Designing a minibinder against ribosomal protein uL24

The target is uL24, a protein of the large ribosomal subunit, here from cyanobacteria. Its site is a surface of strands and loops, with many lysines and arginines among nonpolar side chains.

Target sequence: MAGRKSSTPTRHKMHVKTGDTVQVISGRDKGKVGEVIKTLPKSSKVVVKDVNIRTKHVKPQQEGESGQIQTFEAPIHSSNVMHYSEKEKVASRIGYQLTEDGRKVRVLKKTGEVID

Starting binder, 65 residues: QEVDFHDLSADDLEDFFDAYERYLARNGLSEYDDFSFEFISENGYLFKVEVEDGKEMMYAYRLPQ

Computed backbone of the complex, before any changes:
Amino acid sequence: MAGRKSSTPTRHKMHVKTGDTVQVISGRDKGKVGEVIKTLPKSSKVVVKDVNIRTKHVKPQQEGESGQIQTFEAPIHSSNVMHYSEKEKVASRIGYQLTEDGRKVRVLKKTGEVID
Amino acid sequence: QEVDFHDLSADDLEDFFDAYERYLARNGLSEYDDFSFEFISENGYLFKVEVEDGKEMMYAYRLPQ
Repeated sequence: MAGRKSSTPTRHKMHVKTGDTVQVISGRDKGKVGEVIKTLPKSSKVVVKDVNIRTKHVKPQQEGESGQIQTFEAPIHSSNVMHYSEKEKVASRIGYQLTEDGRKVRVLKKTGEVID
Repeated sequence: QEVDFHDLSADDLEDFFDAYERYLARNGLSEYDDFSFEFISENGYLFKVEVEDGKEMMYAYRLPQ
């Protein structure tokens, strides 16, 4: 039995890609719609614009000045999002169809909209 | 040099948050505890998290080559 060799990465295949429009379907940000900025395949997480905002506070160099607040989007698990059609204003699962040149493209099942 | 989180690679960002979340879970910590956490990524970034008085502050730095 030759079970010791493995070169398979621990990266998971993602159902969402950078640039996809998604809606958060669970958690503290449920209902928010945003664009996927980045995918994190090792943990099956995504970073979505304006979702899961964390605060970095930077004190000014000079006393009496306002502190500086920087924010950024922290990752959420991809199971918490679903693709969203801005046109039809609905969340939808994806399916696939073949193009005329034989490529497989993603479509929103609920609207028929091609997202590739 | 301090770096912007938006400029980090997916791998660095992922490794940092995974390590931080595991640290929090292992120690039963929340934003209401005072603590600090440090993590050095494979690509030479130092991440720091400091939580004090209910405020979480995150930093990232490029380590010297």

All structures and binding outcomes here are predictions drawn from modeled interfaces, not measurements. Each variant alters the reference, the best binder so far, and is compared with it. The starting design is the first reference.

The first variant changes the binder's phenylalanine 17 to glutamine. Phe17, in the first helix, rests against the target's Phe72, Ala74 and Pro75. What this change is predicted to do to binding is weaken it, and the reference stands. No reliable bound arrangement emerges, plausibly because a polar amide is a poor substitute for an aromatic ring on this nonpolar patch.

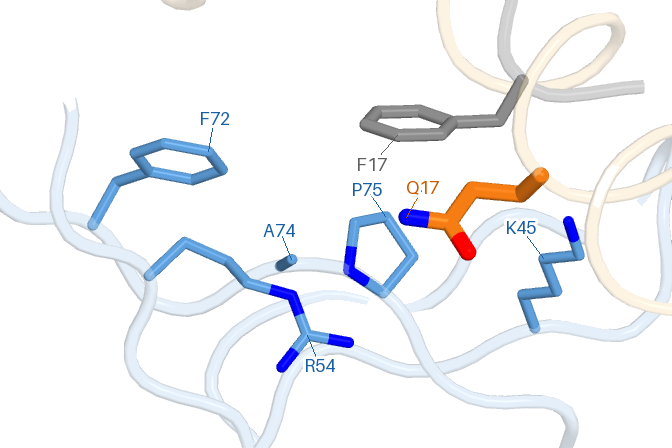
Phenylalanine 17 to glutamine near the target's Phe72, Ala74 and Pro75, with the old side chain gray, the new one orange and target residues blue. Each close-up shows one of several predicted models, with close polar atoms joined by dashes; a bond that most other predictions lack is treated as absent in the text.

Next, glutamate 2 goes to aspartate in the binder's N-terminal loop, where Glu2 has no lasting contact with the target. According to the prediction, this variant binds better, and it becomes the reference. Asp2 forms a salt bridge with the target's Lys56 and lies against its Val58. The binder's Val3 gains a backbone hydrogen bond to that lysine, and its Leu13 meets the target's Pro75. The shorter side chain probably holds the same charge in a more useful place.

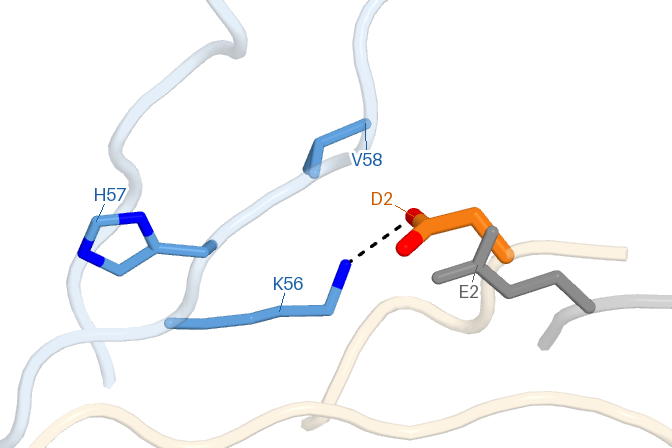
Glutamate 2 to aspartate, beside the target's Lys56, His57 and Val58.

In the same loop, phenylalanine 5, which touches the target's Lys56 and Phe72, is changed to tryptophan. Applied to this binder, the change yields a looser predicted complex and is dropped. Trp5 keeps both partners, but the binder's Asp2 and Val3 lose their bonds to Lys56, and its His6 leaves Phe72. New contacts, from binder Asp2 to target Lys59 and binder Asp15 to target Lys42, apparently do not compensate. The larger ring seems to displace the loop.

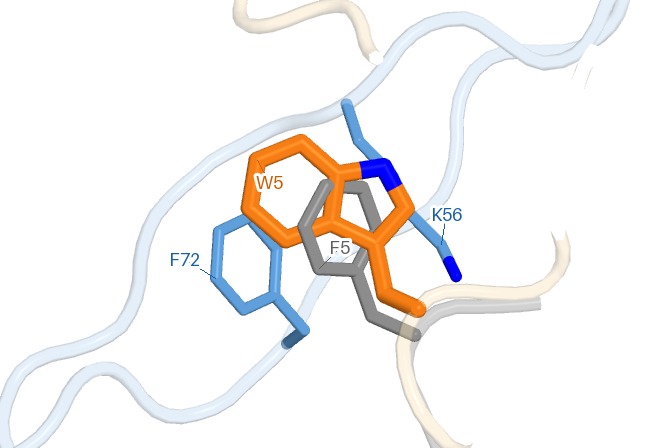
Phenylalanine 5 to tryptophan, with the target's Lys56 and Phe72.

The neighboring histidine 6 is changed to arginine. His6 sits against the target's Phe72 and hydrogen bonds to its Glu73. In terms of binding, the change presumably makes the binder superior to the reference, and it is kept. Arg6 still touches Phe72, but the hydrogen bond is gone, so the contacts do not explain the gain. A positive charge near Glu73 may help.

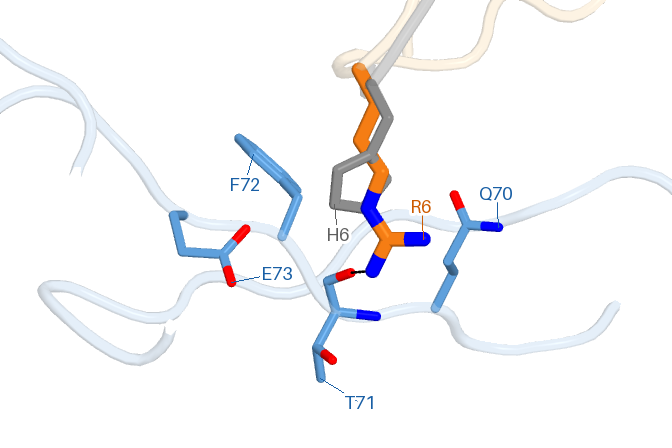
Histidine 6 to arginine, near the target's Phe72 and Glu73.

In the binder's third strand, methionine 57 goes to valine and methionine 58 to phenylalanine. Met57 touches the target's Thr55, Lys56, His57 and Ile69. Met58 touches its Arg54 and Phe72 and pairs, backbone to backbone, with its Thr55 and His57. Predicted affinity rises, and both changes are carried forward. Val57 retains only His57, while Phe58 keeps the methionine's contacts and also leans on Thr55. Valine favors strand geometry and a rigid ring may fill the space better, but neither can be credited alone.

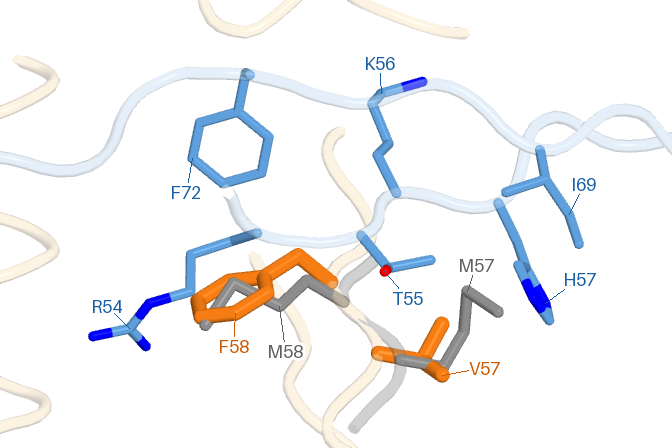
Methionine 57 to valine and methionine 58 to phenylalanine, along the target's Arg54 to His57 and near its Phe72.

Another variant combines leucine 13 to tryptophan, glutamate 56 to tryptophan and tyrosine 61 to isoleucine. Leu13 contacts the target's Leu40 and Pro75, Glu56 forms a salt bridge with its Arg54, and Tyr61 lies against its Lys59. The modeled grip is far looser than before, and the set is discarded. The binder cannot be placed with confidence. Crowding and the loss of a charge pair are both possible causes.

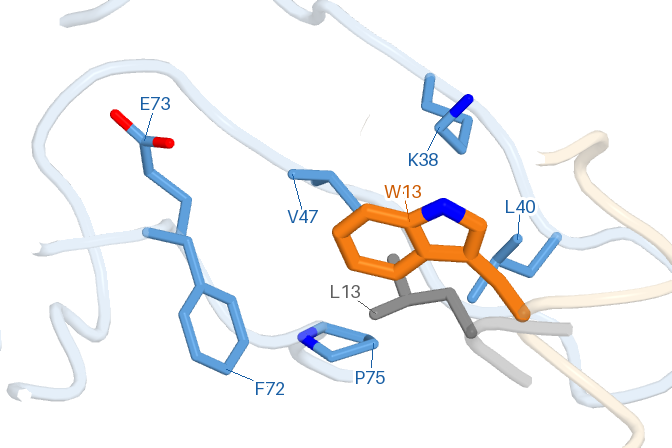
Leucine 13 to tryptophan, near the target's Leu40, Val47 and Pro75.

Phenylalanine 17 to isoleucine is then paired with alanine 60 to glutamate. Phe17 covers the target's Phe72, Ala74 and Pro75, while Ala60 only grazes its Lys56. The pair is predicted to weaken binding greatly, and the reference remains. No dependable complex results. Isoleucine is nonpolar but may not span the patch as a flat ring does, although Glu60 could equally be responsible.

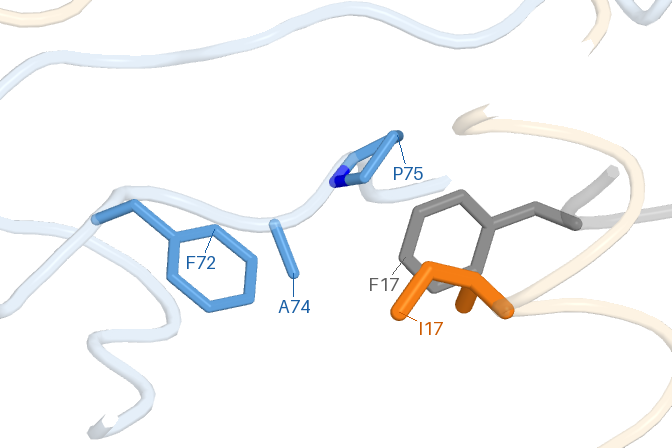
Phenylalanine 17 to isoleucine, facing the target's Phe72, Ala74 and Pro75.

Leucine 8 to tryptophan comes with phenylalanine 58 to tyrosine. Leu8 makes a backbone hydrogen bond with the target's Lys38, and Phe58 lies on the paired strand against its Arg54, Thr55 and Phe72. According to the prediction, this variant binds much worse, and neither change is kept. Its position on the target is uncertain. The bulkier residue may distort the loop, or the added hydroxyl may fit poorly.

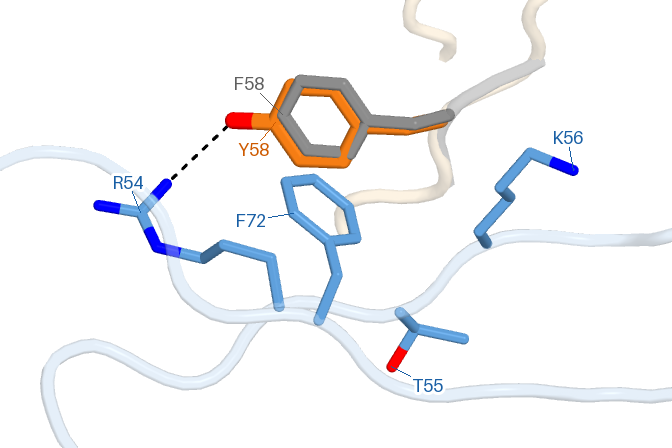
Phenylalanine 58 to tyrosine, among the target's Arg54, Thr55, Lys56 and Phe72.

The next changes are phenylalanine 5 to tyrosine, alanine 10 to aspartate and glutamate 14 to valine. Phe5 touches the target's Lys56 and Phe72, and Ala10 brushes its Lys38, Thr39 and Leu40. Glu14 rests by the target's Leu40 and hydrogen bonds to the backbone of Lys42 and Ser43 and to the serine's side chain. Together the changes yield a far looser predicted binder and are set aside. No convincing arrangement is found. Valine cannot make the glutamate's hydrogen bonds, a likely cost, though not one tested alone.

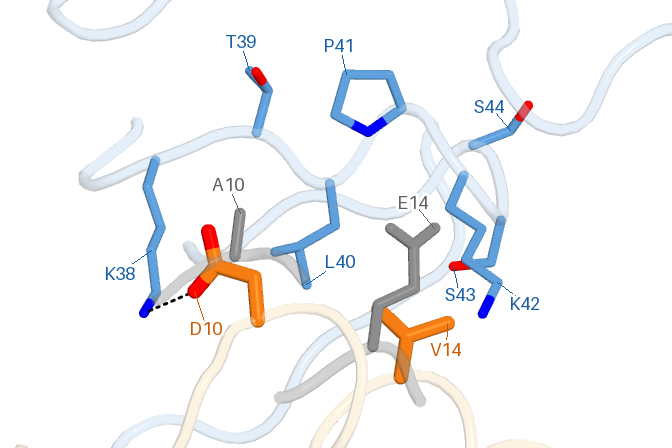
Glutamate 14 to valine and alanine 10 to aspartate, beside the target's Lys38 to Ser44.

Aspartate 18 to isoleucine is combined with valine 51 to serine and glutamate 52 to lysine. Asp18, in the first helix, skims the target's Ser43 and Lys45, and the other two, in the second strand, make no persistent contact. The variant is expected to bind better than the reference and replaces it. Ile18 settles against Ser43, while Ser51 and Lys52 stay off the interface. The binder's Arg6 gains a backbone hydrogen bond to target Lys38 and its Asp15 a salt bridge with target Lys42, though its Leu13 leaves Pro75. A slightly reseated helix could explain this, but the individual contributions are unknown.

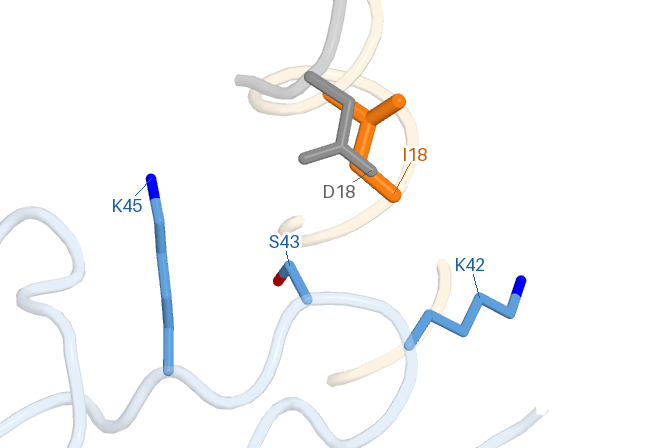
Aspartate 18 to isoleucine, near the target's Lys42, Ser43 and Lys45.

Aspartate 12 then goes to glutamate and tyrosine 32 to lysine. Asp12 has no regular partner on the target, and Tyr32 just reaches its Arg28. Predicted affinity stays about level, and the reference is retained. Neither new residue engages the target, which suggests that these positions are peripheral.

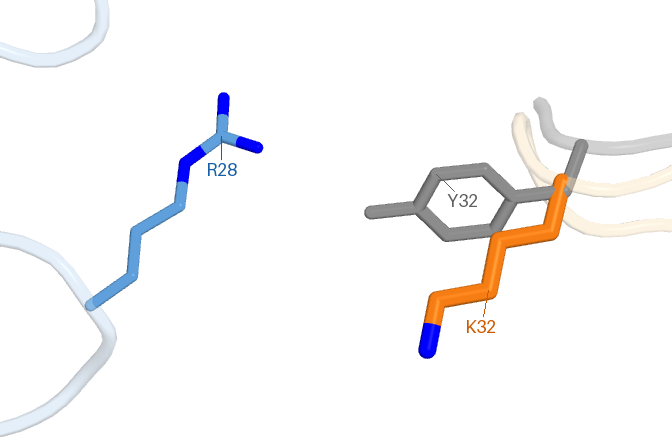
Tyrosine 32 to lysine, with the target's Arg28.

Phenylalanine 5 to tyrosine is now tried with phenylalanine 17 to tyrosine. Both original rings meet the target's Phe72, with Phe5 also on its Lys56 and Phe17 on its Ala74 and Pro75. The computed grip is looser than before, and the pair is dropped. Tyr5 keeps its partners, but Tyr17 holds only Pro75. The binder's Ile18 leaves target Ser43, and its Leu13 meets target Lys38. The hydroxyl at position 17 may push the ring off the nonpolar patch, although Tyr5 could contribute.

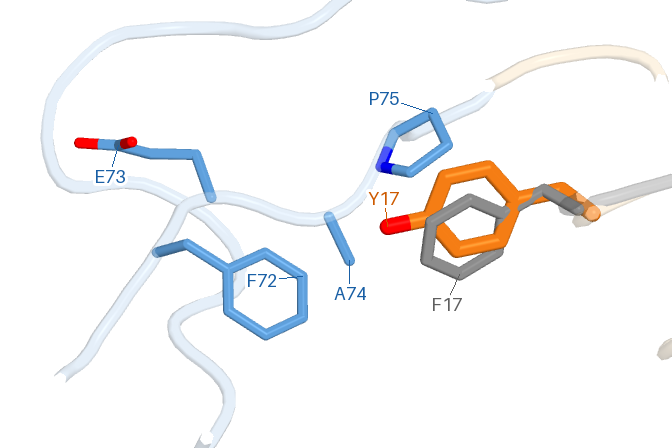
Phenylalanine 17 to tyrosine, near the target's Phe72, Ala74 and Pro75.

Arginine 6 is changed to tryptophan. In the current reference, Arg6 touches the target's Phe72, forms a salt bridge with its Glu73 and makes a backbone hydrogen bond with its Lys38. The predicted effect is to weaken binding sharply, so arginine stays. Trp6 lies against the target's Ile37 and Glu73 and loses the arginine's bonds and its contact with Phe72. The binder's Asp2 also gives up its salt bridge with target Lys56 and touches Lys59 instead. Binder Leu13 meets target Lys38, and binder Val57 meets target Lys56. A bulky neutral ring appears to shift the loop while removing a useful charge.

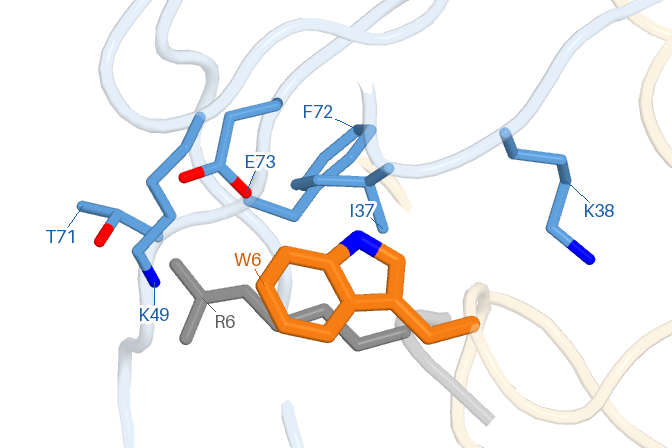
Arginine 6 to tryptophan, among the target's Ile37, Lys38, Phe72 and Glu73.

Arginine 6 to isoleucine is combined with glutamate 14 to arginine and glutamate 21 to serine. Arg6 pairs with the target's Glu73, Glu14 hydrogen bonds to its Lys42 and Ser43, and Glu21 forms a salt bridge with its Lys45. According to the prediction, the variant binds far worse, and it is discarded. No trustworthy placement emerges. Each change removes a polar anchor, and Arg14 would bring positive charge toward the target's lysines, so the cost may be shared.

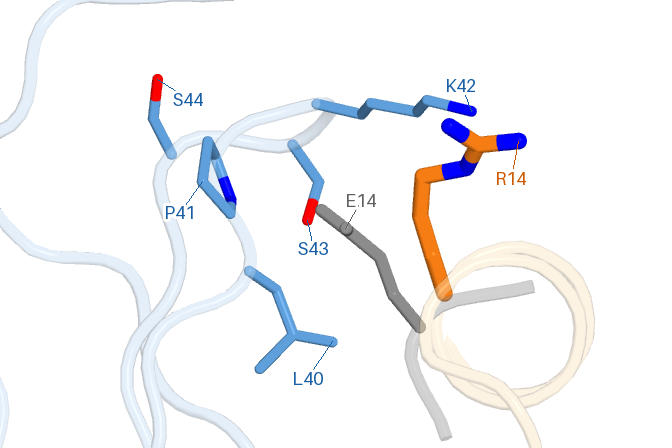
Glutamate 14 to arginine, beside the target's Leu40 to Ser44.

The binder's glutamate 56, which forms a salt bridge with the target's Arg54, is changed to lysine. This yields a looser predicted binder, and glutamate is retained. The new lysine sits close to Arg54, so attraction has most likely given way to repulsion.

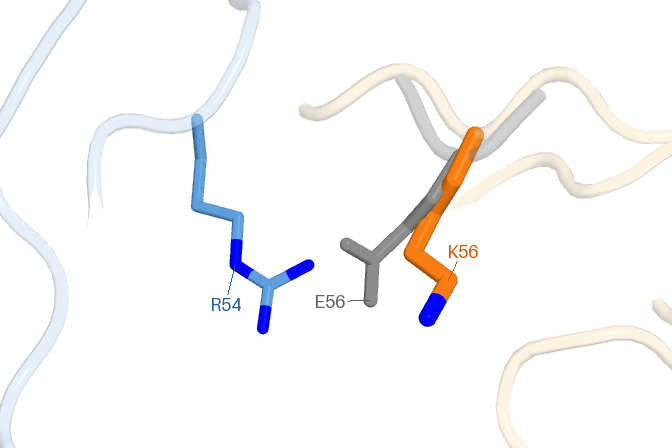
Glutamate 56 to lysine, facing the target's Arg54.

Aspartate 11 to glutamate comes with valine 57 to lysine and phenylalanine 58 to methionine. Asp11 forms a salt bridge with the target's Arg11, Val57 touches its His57, and Phe58 lies against its Arg54, Thr55 and Phe72. The changes presumably make the binder inferior to the reference and are not kept. Glu11 scarcely reaches Arg11, and Lys57 still touches His57. Met58 keeps Phe72 and the backbone bond to His57 but loses Arg54 and Thr55. The binder's Arg6 loses its bond to target Lys38, and its Phe17 leaves Ala74. Its Ala10 and Tyr59 gain contact with target Lys38 and Lys59, respectively, but its Lys48 also nears the like-charged Lys59. Several small losses probably add up.

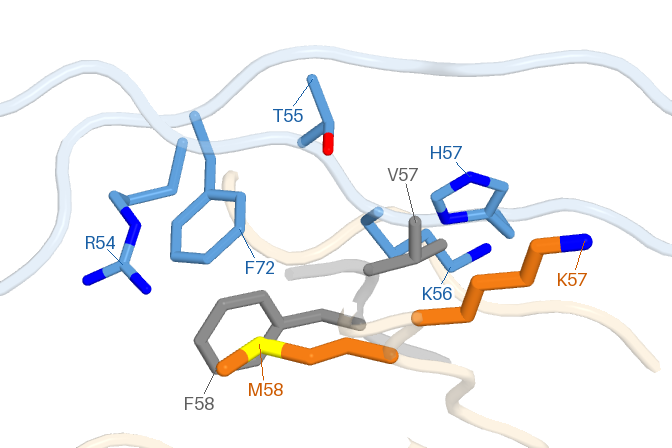
Valine 57 to lysine and phenylalanine 58 to methionine, along the target's Arg54 to His57 and near its Phe72.

The best design overall is the reference last updated at positions 18, 51 and 52. It differs from the start by Asp2, Arg6, Ile18, Ser51, Lys52, Val57 and Phe58, and it is predicted to bind far better, through a confidently modeled interface.

Final binder: QDVDFRDLSADDLEDFFIAYERYLARNGLSEYDDFSFEFISENGYLFKVESKDGKEVFYAYRLPQ

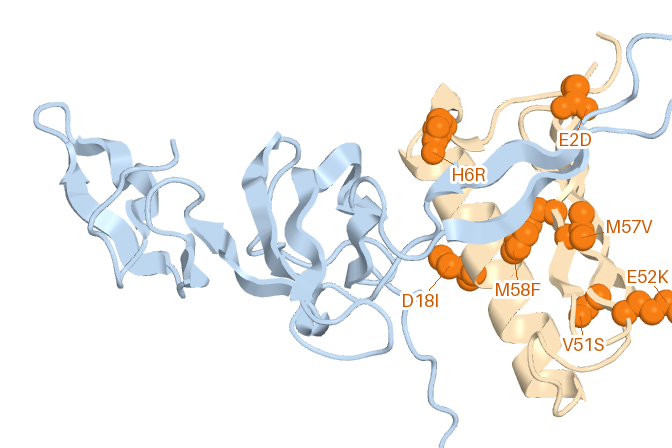
The whole final complex, with the target pale blue, the binder pale orange and side chains that differ from the start as orange spheres.

The predictions favor a binder that surrounds the target's Phe72 with phenylalanines at positions 5, 17 and 58, with Phe17 extending over the target's Ala74 and Pro75. Position 58 also pairs its backbone with the target's Thr55 and His57. The support for Phe58 comes jointly with Val57, as that for Ile18 comes with Ser51 and Lys52.

Around this core, the favored design matches the target's charges. Binder Asp2 meets target Lys56, Asp11 meets Arg11, Asp15 meets Lys42, Glu21 meets Lys45 and Glu56 meets Arg54. The binder's Glu14 hydrogen bonds to the target's Lys42 and Ser43, and its Arg6 answers the target's Glu73. Side-chain length appears to matter as well as charge, since aspartate outperforms glutamate at position 2.

The clearest things to avoid, each predicted from a single change, are tryptophan at binder positions 5 and 6, glutamine at 17 and lysine at 56. Tyrosine in place of the core phenylalanines, isoleucine at 17 and loss of Glu14 are also disfavored, though only in combination with other changes.